# Tuning a nanobody against a bacterial cupin

The target is a bacterial cupin type-2 domain-containing protein.

Target sequence: MIKHLGELRKDTIFGFRGGKGEMQMTHFLEVEKDEFNGKGRLFAKNVLKPGTSIGLHEHVGDSETYVILSGEGLVNDNGNQKLVKPGDVIITRNGEKHSIENTGTFDLEILALILFD

Starting nanobody, numbered sequentially rather than by an antibody scheme: EVQLLESGGGEVQPGGSLRLSCAASGFSVSSVNTSWYRQAPGKQREWVSTISKSGKTRYAESVKGRFTISRDNAKNTLYLQMSSLRAEDTAVYYCAALIRVRYSRSRNSGDDRRYWGQGTLVTVKP

Predicted structure:
């Protein structure tokens, strides 16, 4: 099966997880189509304009991986603030909290994957 | 409003059996993925079992062969049948459902969020 870009589900999300601004989410896999085989709930590209953030939240019974595709950001990694750049991988496991903000001047693009434990 | 209410917890002897129930309202258990998780004292919440929208079941290795997840669509209820219980199974057991939360007025906008019950305590005596 091949999905073309124009077929992908796209969401505009305001204040994601209590964050600032709007984020564009392009879904590669959809829960409603049973495309995770019960093993996850998110595989998507998130685009954050400068000043936009995903708010601090906890993962319970799952983990989230961010891959930074472009731009730069400030991650709160379970209480530790750290700048991230393209190629960086951020892993938040069960019981951990994280947030990310676009503190740069270009769009921050993130691959996000949530897998169930 | 989405609600999940667990029941059926209690004290059992090792080798015993319990059946947990999770009564759901505000959604249909047959239309979403539903799961059982557990949290032992001083530990993080861990996955136990999932039944998918299509009815496929999956189990954590530690419970495989001893626990069975099922659902009753007419009663809108998720079950966990537990047998051959061990001291290590002592935990608060939670049911969870993965439900689309609407972010905008667009019918295609939303986040798939996990909703949790309040939990039911299972104690397996040493």
């Amino acid at each position: 099966m091949i999905k073309h870009l124009g077929e992908l589900r796209k969401d505009t999300i305001f204040g994601f997880r209590g964050g600032k601004g709007e984020m564009q989410m392009t879904h590669f896999l959809e829960v409603e189509k049973d495309e995770f085989n019960g093993k996850g709930r998110l595989f998507a590209k998130n685009v954050l304009k400068p000043g936009t953030s995903i708010g601090l939240h906890e993962h319970v019974g799952d983990s989230e991986t961010y891959v930074i595709l472009s731009g730069e950001g400030l991650v709160n990694d379970n209480g530790n603030q750290k700048l991230v750049k393209p190629g960086d991988v951020i892993i938040t496991r069960n019981g951990e909290k994280h947030s990310i903000e676009n503190t740069g001047t270009f769009d921050l693009e993130i691959l996000a994957l949530i897998l169930f434990d | 409003e989405v609600q999940l209410l667990e029941s059926g917890g209690g004290e059992v002897q090792p080798g015993g059996s319990l059946r947990l129930s999770c009564a759901a309202s505000g959604f249909s258990v047959s239309s979403v993925n539903t799961s059982w998780y557990r949290q032992a004292p001083g530990k993080q919440r861990e996955w136990v079992s999932t039944i998918s929208k299509s009815g496929k079941t999956r189990y954590a290795e530690s419970v495989k062969g001893r626990f069975t997840i099922s659902r009753d669509n007419a009663k809108n209820t998720l079950y966990l049948q537990m047998s051959s219980l061990r001291a290590e199974d002592t935990a608060v057991y939670y049911c969870a459902a993965l439900i689309r939360v609407r972010y905008s007025r667009s019918r295609n906008s939303g986040d798939d969020r996990r909703y949790w019950g309040q939990g039911t305590l299972v104690t397996v005596k040493p």

Every structure and outcome here is a computer prediction, with nothing measured in a lab.

## Across the binding loops

Q: What do N33L, R58Y and G110T do together? Binder N33 grazes target G38, R58 rests against the like-charged target K39, and the G110 backbone hydrogen-bonds to target R9.

A: They give a predicted gain, and this mutant becomes the baseline, the design that new replacements build on. L33 meets target V31, Y58 lies against target N37 and G38, and T110 hydrogen-bonds to target D11. Removing a charge repulsion may help, though no single replacement can take the credit.

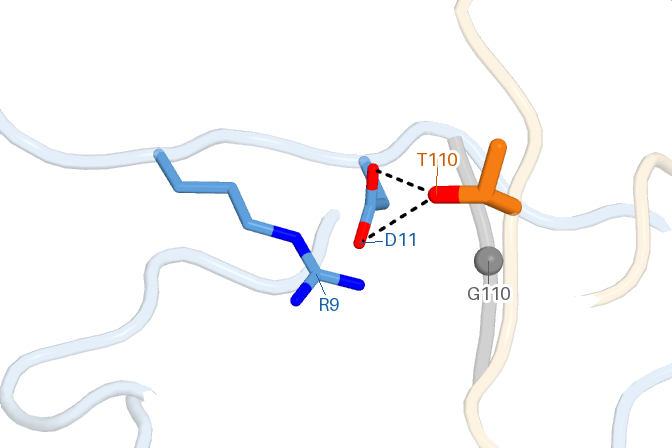
G110T beside target R9 and D11, with the old residue in gray, the new one in orange and the target in blue. Dashes in these pictures mark polar contacts in a single prediction; the description keeps to bonds found in a majority of the models.

Q: How about S54L, R100P and D112H? Binder S54 hydrogen-bonds to target D34, R100 pairs with target E32 but sits near the positive target R9, and D112 forms a salt bridge with that R9.

A: The predicted gain is large, and all three join the baseline. L54 leans on target K33 and D34, while P100 only brushes target E32. H112 touches target V31, hydrogen-bonds to target E32, and bonds through its backbone to target R17 and R41. Closer packing, less repulsion and a proline-stiffened loop may together outweigh the lost salt bridges.

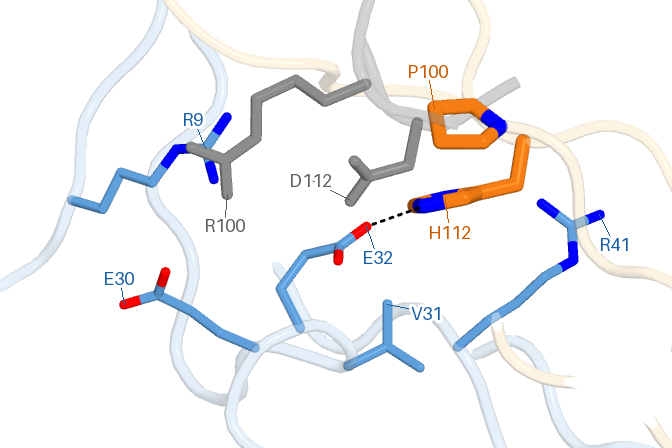
D112H and R100P with target R9, E30, V31, E32 and R41.

## The long CDR3 loop

Q: What follows from L98V, R105Y and S109D? Binder L98 nestles among target V31, R41 and F116, R105 lies on target F14, and the S109 backbone bonds to target R9.

A: A large predicted loss follows, so the baseline stands. V98 keeps only target F116, and Y105 makes just glancing contact around target F14. D109 gains target F16 and a salt bridge to target R17, which apparently cannot make up for the thinner packing.

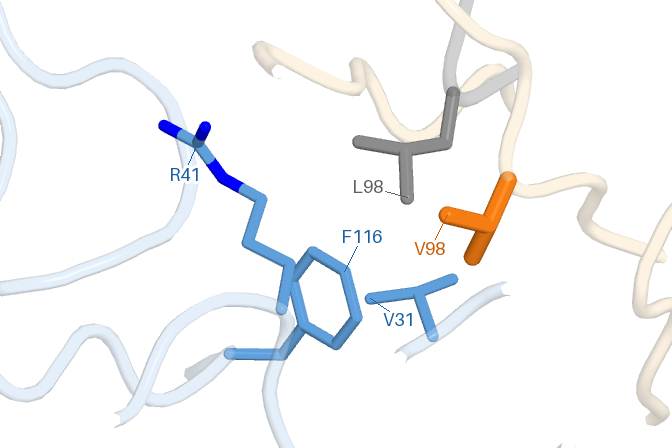
L98V with target V31, R41 and F116.

Q: What does S109P do alone, at the serine whose backbone bonds to target R9?

A: The prediction is essentially unchanged, and serine stays. P109 keeps the bond, presumably through its carbonyl oxygen, since proline has no backbone NH to donate. The serine side chain seems dispensable here.

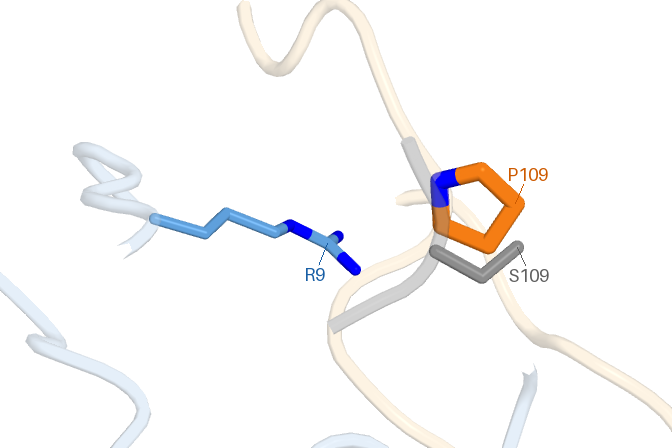
S109P beside target R9.

Q: How does a mutant with N108H and R114Q fare? Binder N108 skims target R9, while R114 rests on target F116 and hydrogen-bonds to the backbone of target G61.

A: It shows a predicted loss and is set aside. H108 grazes target D11, and Q114 scarcely reaches target V60 and F116. The shorter, polar glutamine gives up arginine's contacts, a plausible cause, although N108H may contribute.

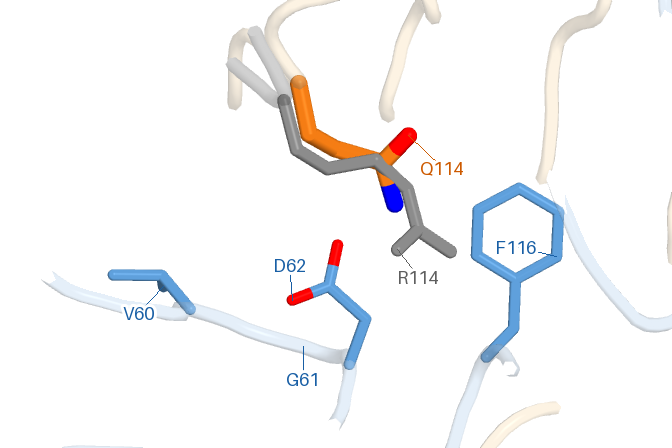
R114Q with target V60, G61, D62 and F116.

Q: What about N108G, which removes the side chain from a residue only lightly touching target R9?

A: The result is neutral, and the baseline keeps asparagine. G108 makes the same faint contact, suggesting that this side chain adds little to the interface.

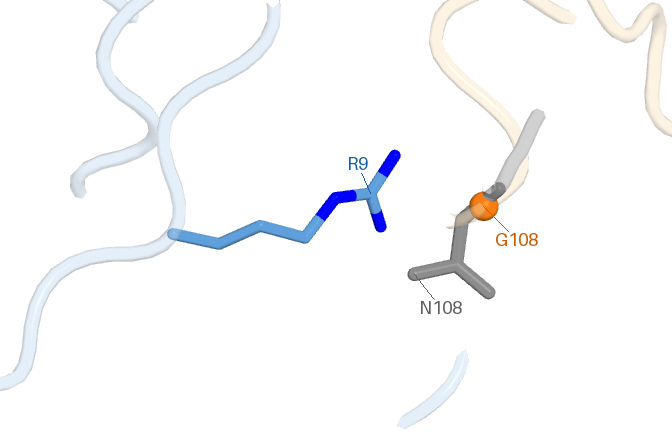
N108G beside target R9.

Q: What happens with S106L, where the serine sits at the fringe of target D11 and T12?

A: This replacement brings a predicted loss and is dropped. L106 now presses against target D11. A greasy side chain may shield that carboxylate from water without offering a hydrogen bond in return, so more contact need not be better contact.

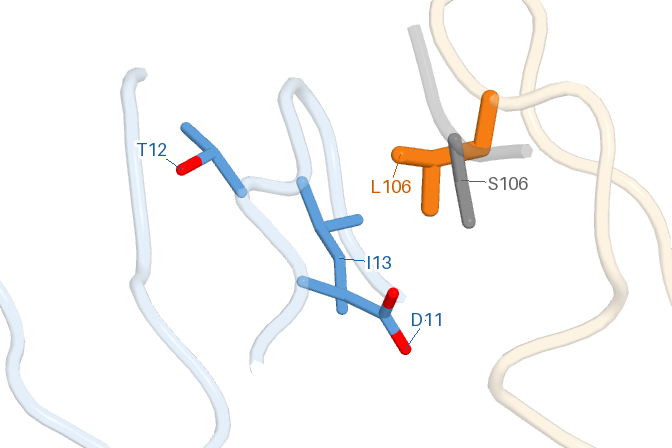
S106L with target D11, T12 and I13.

Q: What comes of pairing T110I with R114N? Binder T110 lies against target D11 and I13, and R114 contacts target G61 and F116.

A: The pair produces a large predicted loss, and neither is kept. I110 adds contact with target F16, but N114 only brushes target V60, D62 and F116, and binder L98 also loses its hold on F116. Poorer coverage of that ring could be responsible, as could a nonpolar group beside target D11.

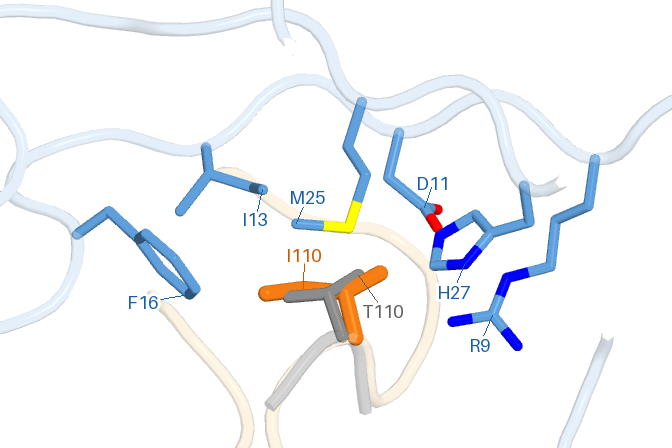
T110I with target R9, D11, I13, F16, M25 and H27.

## CDR2, CDR3 and the target's charged patches

Q: What is the effect of L54N with P100G? Binder L54 covers target K33 and D34, and P100 just reaches target E32.

A: The effect is a predicted loss, leaving the baseline as it is. N54 hardly touches its target neighbours, G100 has no consistent contact, and binder H112 loses its backbone bond to target R17. Reduced packing and a floppier loop are both reasonable explanations.

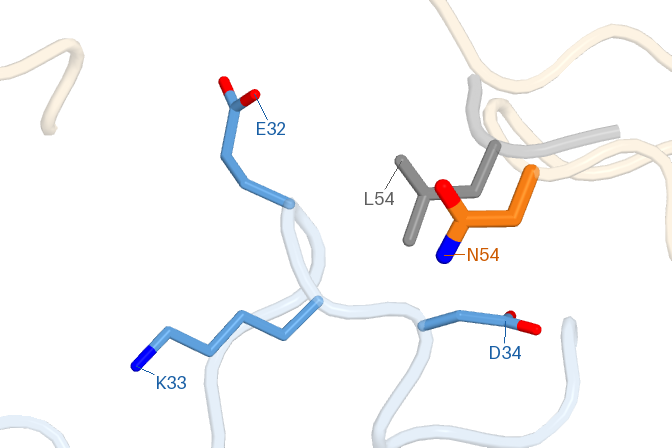
L54N with target E32, K33 and D34.

Q: Where do R102G, T110G and R114L lead? Binder R102 has no regular target partner, T110 sits on target D11 and I13, and R114 engages target G61 and F116.

A: They lead to a large predicted loss, and the mutant is discarded. G102 still has no partner, the G110 backbone bonds to target D11, and L114 only grazes target V60 and D62. Binder Y103 also slips off target I13. Two new glycines may let the loop shift, but the three effects cannot be separated here.

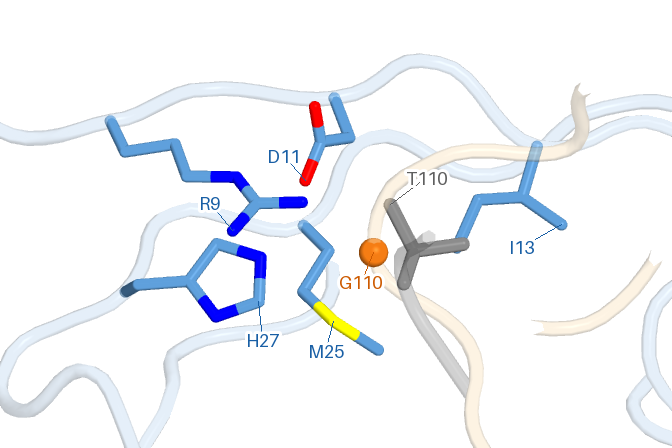
T110G with target R9, D11, I13, M25 and H27.

Q: What if T110G comes with V101I? Binder V101 makes no lasting target contact, and T110 again starts against target D11 and I13.

A: This combination earns a predicted gain and becomes the baseline. I101 brushes target R17, G110 lightly touches target R9, D11, M25, H27 and L42, and binder S106 gains a hydrogen bond to the backbone of target T12. The loop may settle better, though such faint contacts explain little. Position 110 is now back to its starting glycine, so threonine is evidently not required.

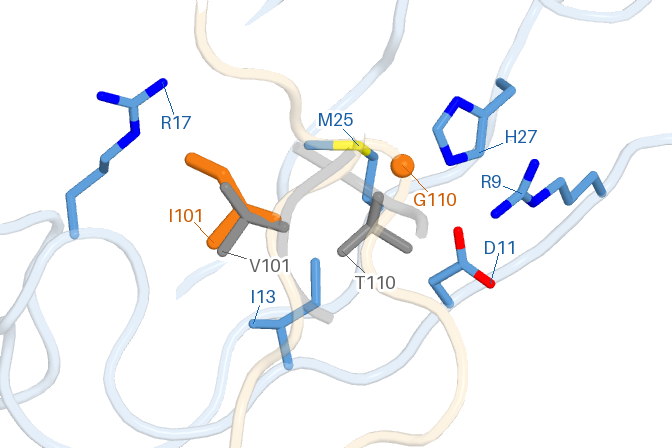
T110G and V101I with target R9, D11, I13, R17, M25 and H27.

Q: How does Y58K play out, given that the tyrosine lies against target N37 and G38?

A: It comes out as a predicted loss, so tyrosine remains. K58 forms a salt bridge with target D34 and hydrogen bonds to target D34 and N37. Meanwhile, binder S52 loses its bond to D34, L54 leaves target K33, and L33 leaves target F116. The new polar contacts seem to come with a shifted pose that costs more than they return.

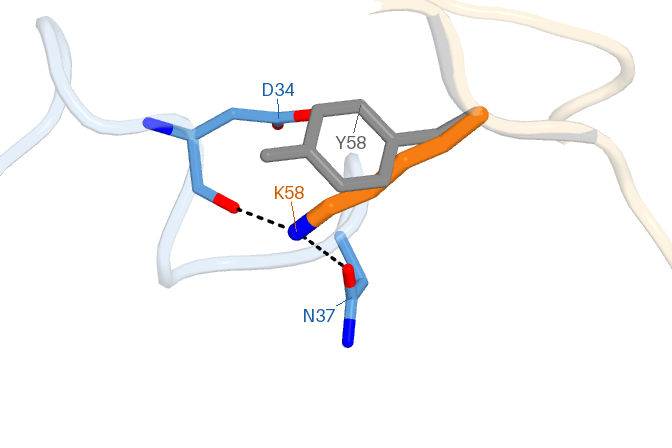
Y58K with target D34 and N37, the old binder overlaid on the new pose.

Q: What do Y103F and R105N change? Binder Y103 lies across target I13, G15 and F16 and hydrogen-bonds to the backbone of target R17, while R105 rests on target F14.

A: The mutant suffers a large predicted loss and is not carried forward. F103 retains only target I13, N105 has no stable contact, and binder S106 loses its bond to target T12. The tyrosine hydroxyl may anchor its ring, and arginine's length may be needed to reach F14. Either replacement could dominate.

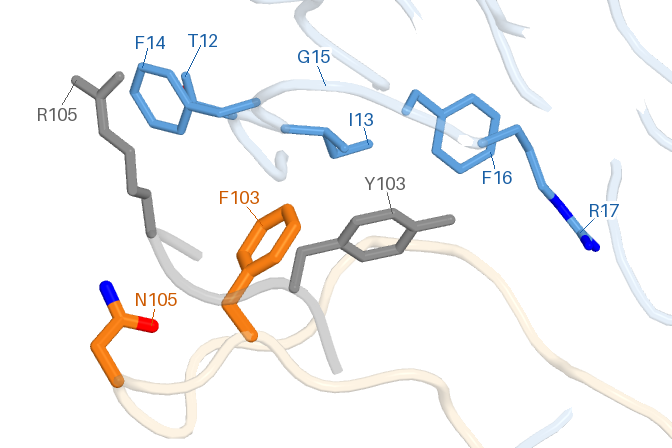
Y103F and R105N with target residues T12 through R17.

Q: What does S52T do to a serine that hydrogen-bonds to target D34?

A: It makes no appreciable difference, and the baseline keeps serine. T52 preserves the bond and adds some packing on the same aspartate. The hydroxyl that both residues share is probably the useful part.

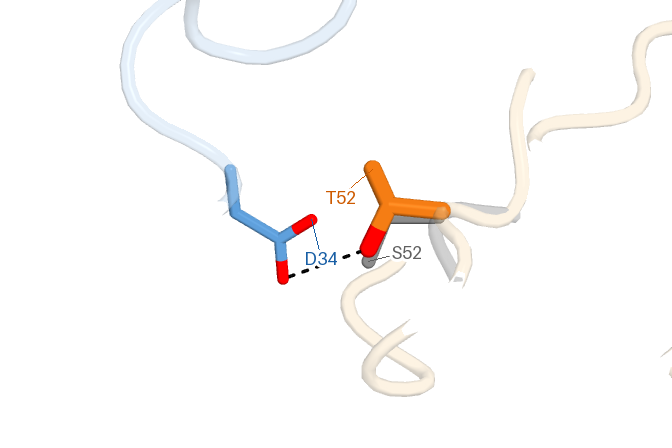
S52T beside target D34.

## The base of CDR3

Q: How do G110N, D111E and R114P fare together? Binder G110 skims the surface around target D11, D111 touches target F16 and forms salt bridges with target R17 and R41, and R114 contacts target G61 and F116.

A: A large predicted loss rules this mutant out. N110 makes only faint contacts, E111 keeps target F16 and R17 but loses the R41 bridge, and P114 trades its old partners for target R41. Binder H112 also loses its backbone bond to target R17. This stretch may need a precise shape, which any of the three could disturb.

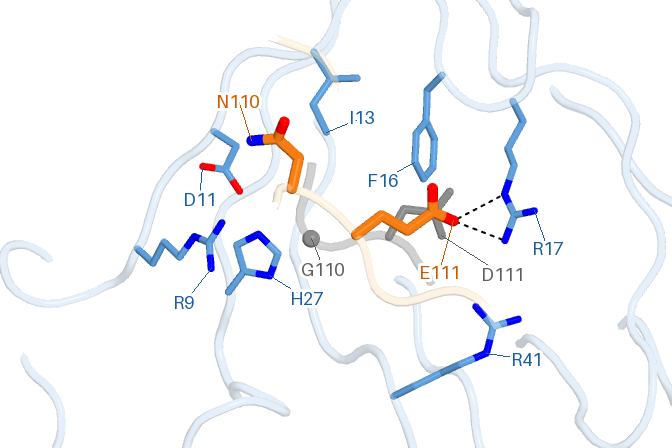
G110N and D111E with target R9, D11, I13, F16, R17, H27 and R41.

Q: What does R114L do by itself, replacing the arginine that rests on target F116 and bonds to the backbone of target G61?

A: It yields a predicted gain and enters the baseline. L114 fits against target G61 and F116, and binder W116 also settles onto G61. Nonpolar packing appears to matter more here than the hydrogen bond. The earlier loss with R102G, T110G and R114L now casts suspicion on R102G, although that mutant also lacks V101I.

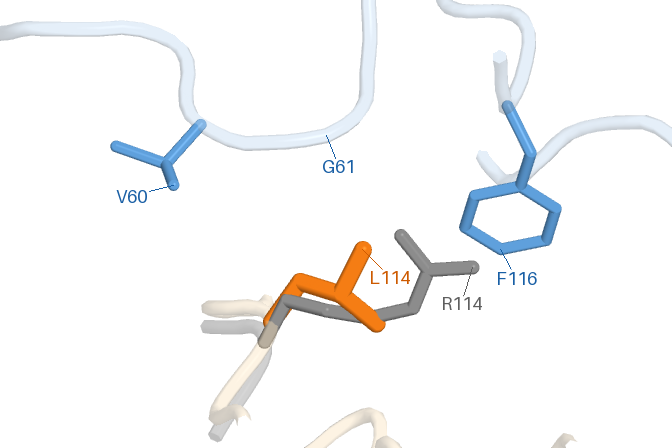
R114L with target V60, G61 and F116.

## The whole interface

The best design carries N33L, S54L, R58Y, R100P, V101I, D112H and R114L. It shows a large predicted gain over the start, with a confidently modelled interface.

Final sequence: EVQLLESGGGEVQPGGSLRLSCAASGFSVSSVLTSWYRQAPGKQREWVSTISKLGKTYYAESVKGRFTISRDNAKNTLYLQMSSLRAEDTAVYYCAALIPIRYSRSRNSGDHRLYWGQGTLVTVKP

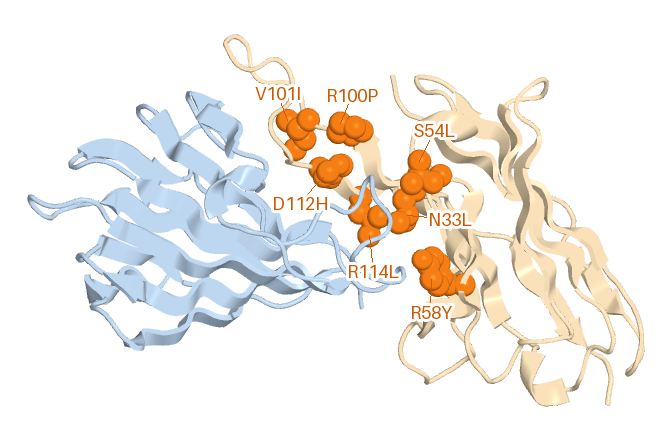
The final complex, with the target in pale blue, the binder in pale orange and side chains that differ from the start as orange spheres.

## What this target wants from a binder

The predictions favor nonpolar packing around target F116, supplied by binder leucines at 33, 98 and 114. Along target I13 to R17, they favor binder Y103, with both ring and hydroxyl, and the long R105. Binder D111 bridges target R17 and R41, while H112 bonds to both through its backbone and also reaches target E32. In CDR2, the favored set is a small hydroxyl residue at 52, leucine at 54 and tyrosine at 58. Many of these preferences come from combined replacements, so they remain inferences.

The predictions argue most directly against leucine at binder position 106 and lysine at 58, even though each adds contacts. More tentatively, they disfavor shortening L98 or R105, putting a shorter polar residue or proline at 114, lengthening D111, and placing glycine at 100 or 102, where residues with little target contact may still hold the loop in shape.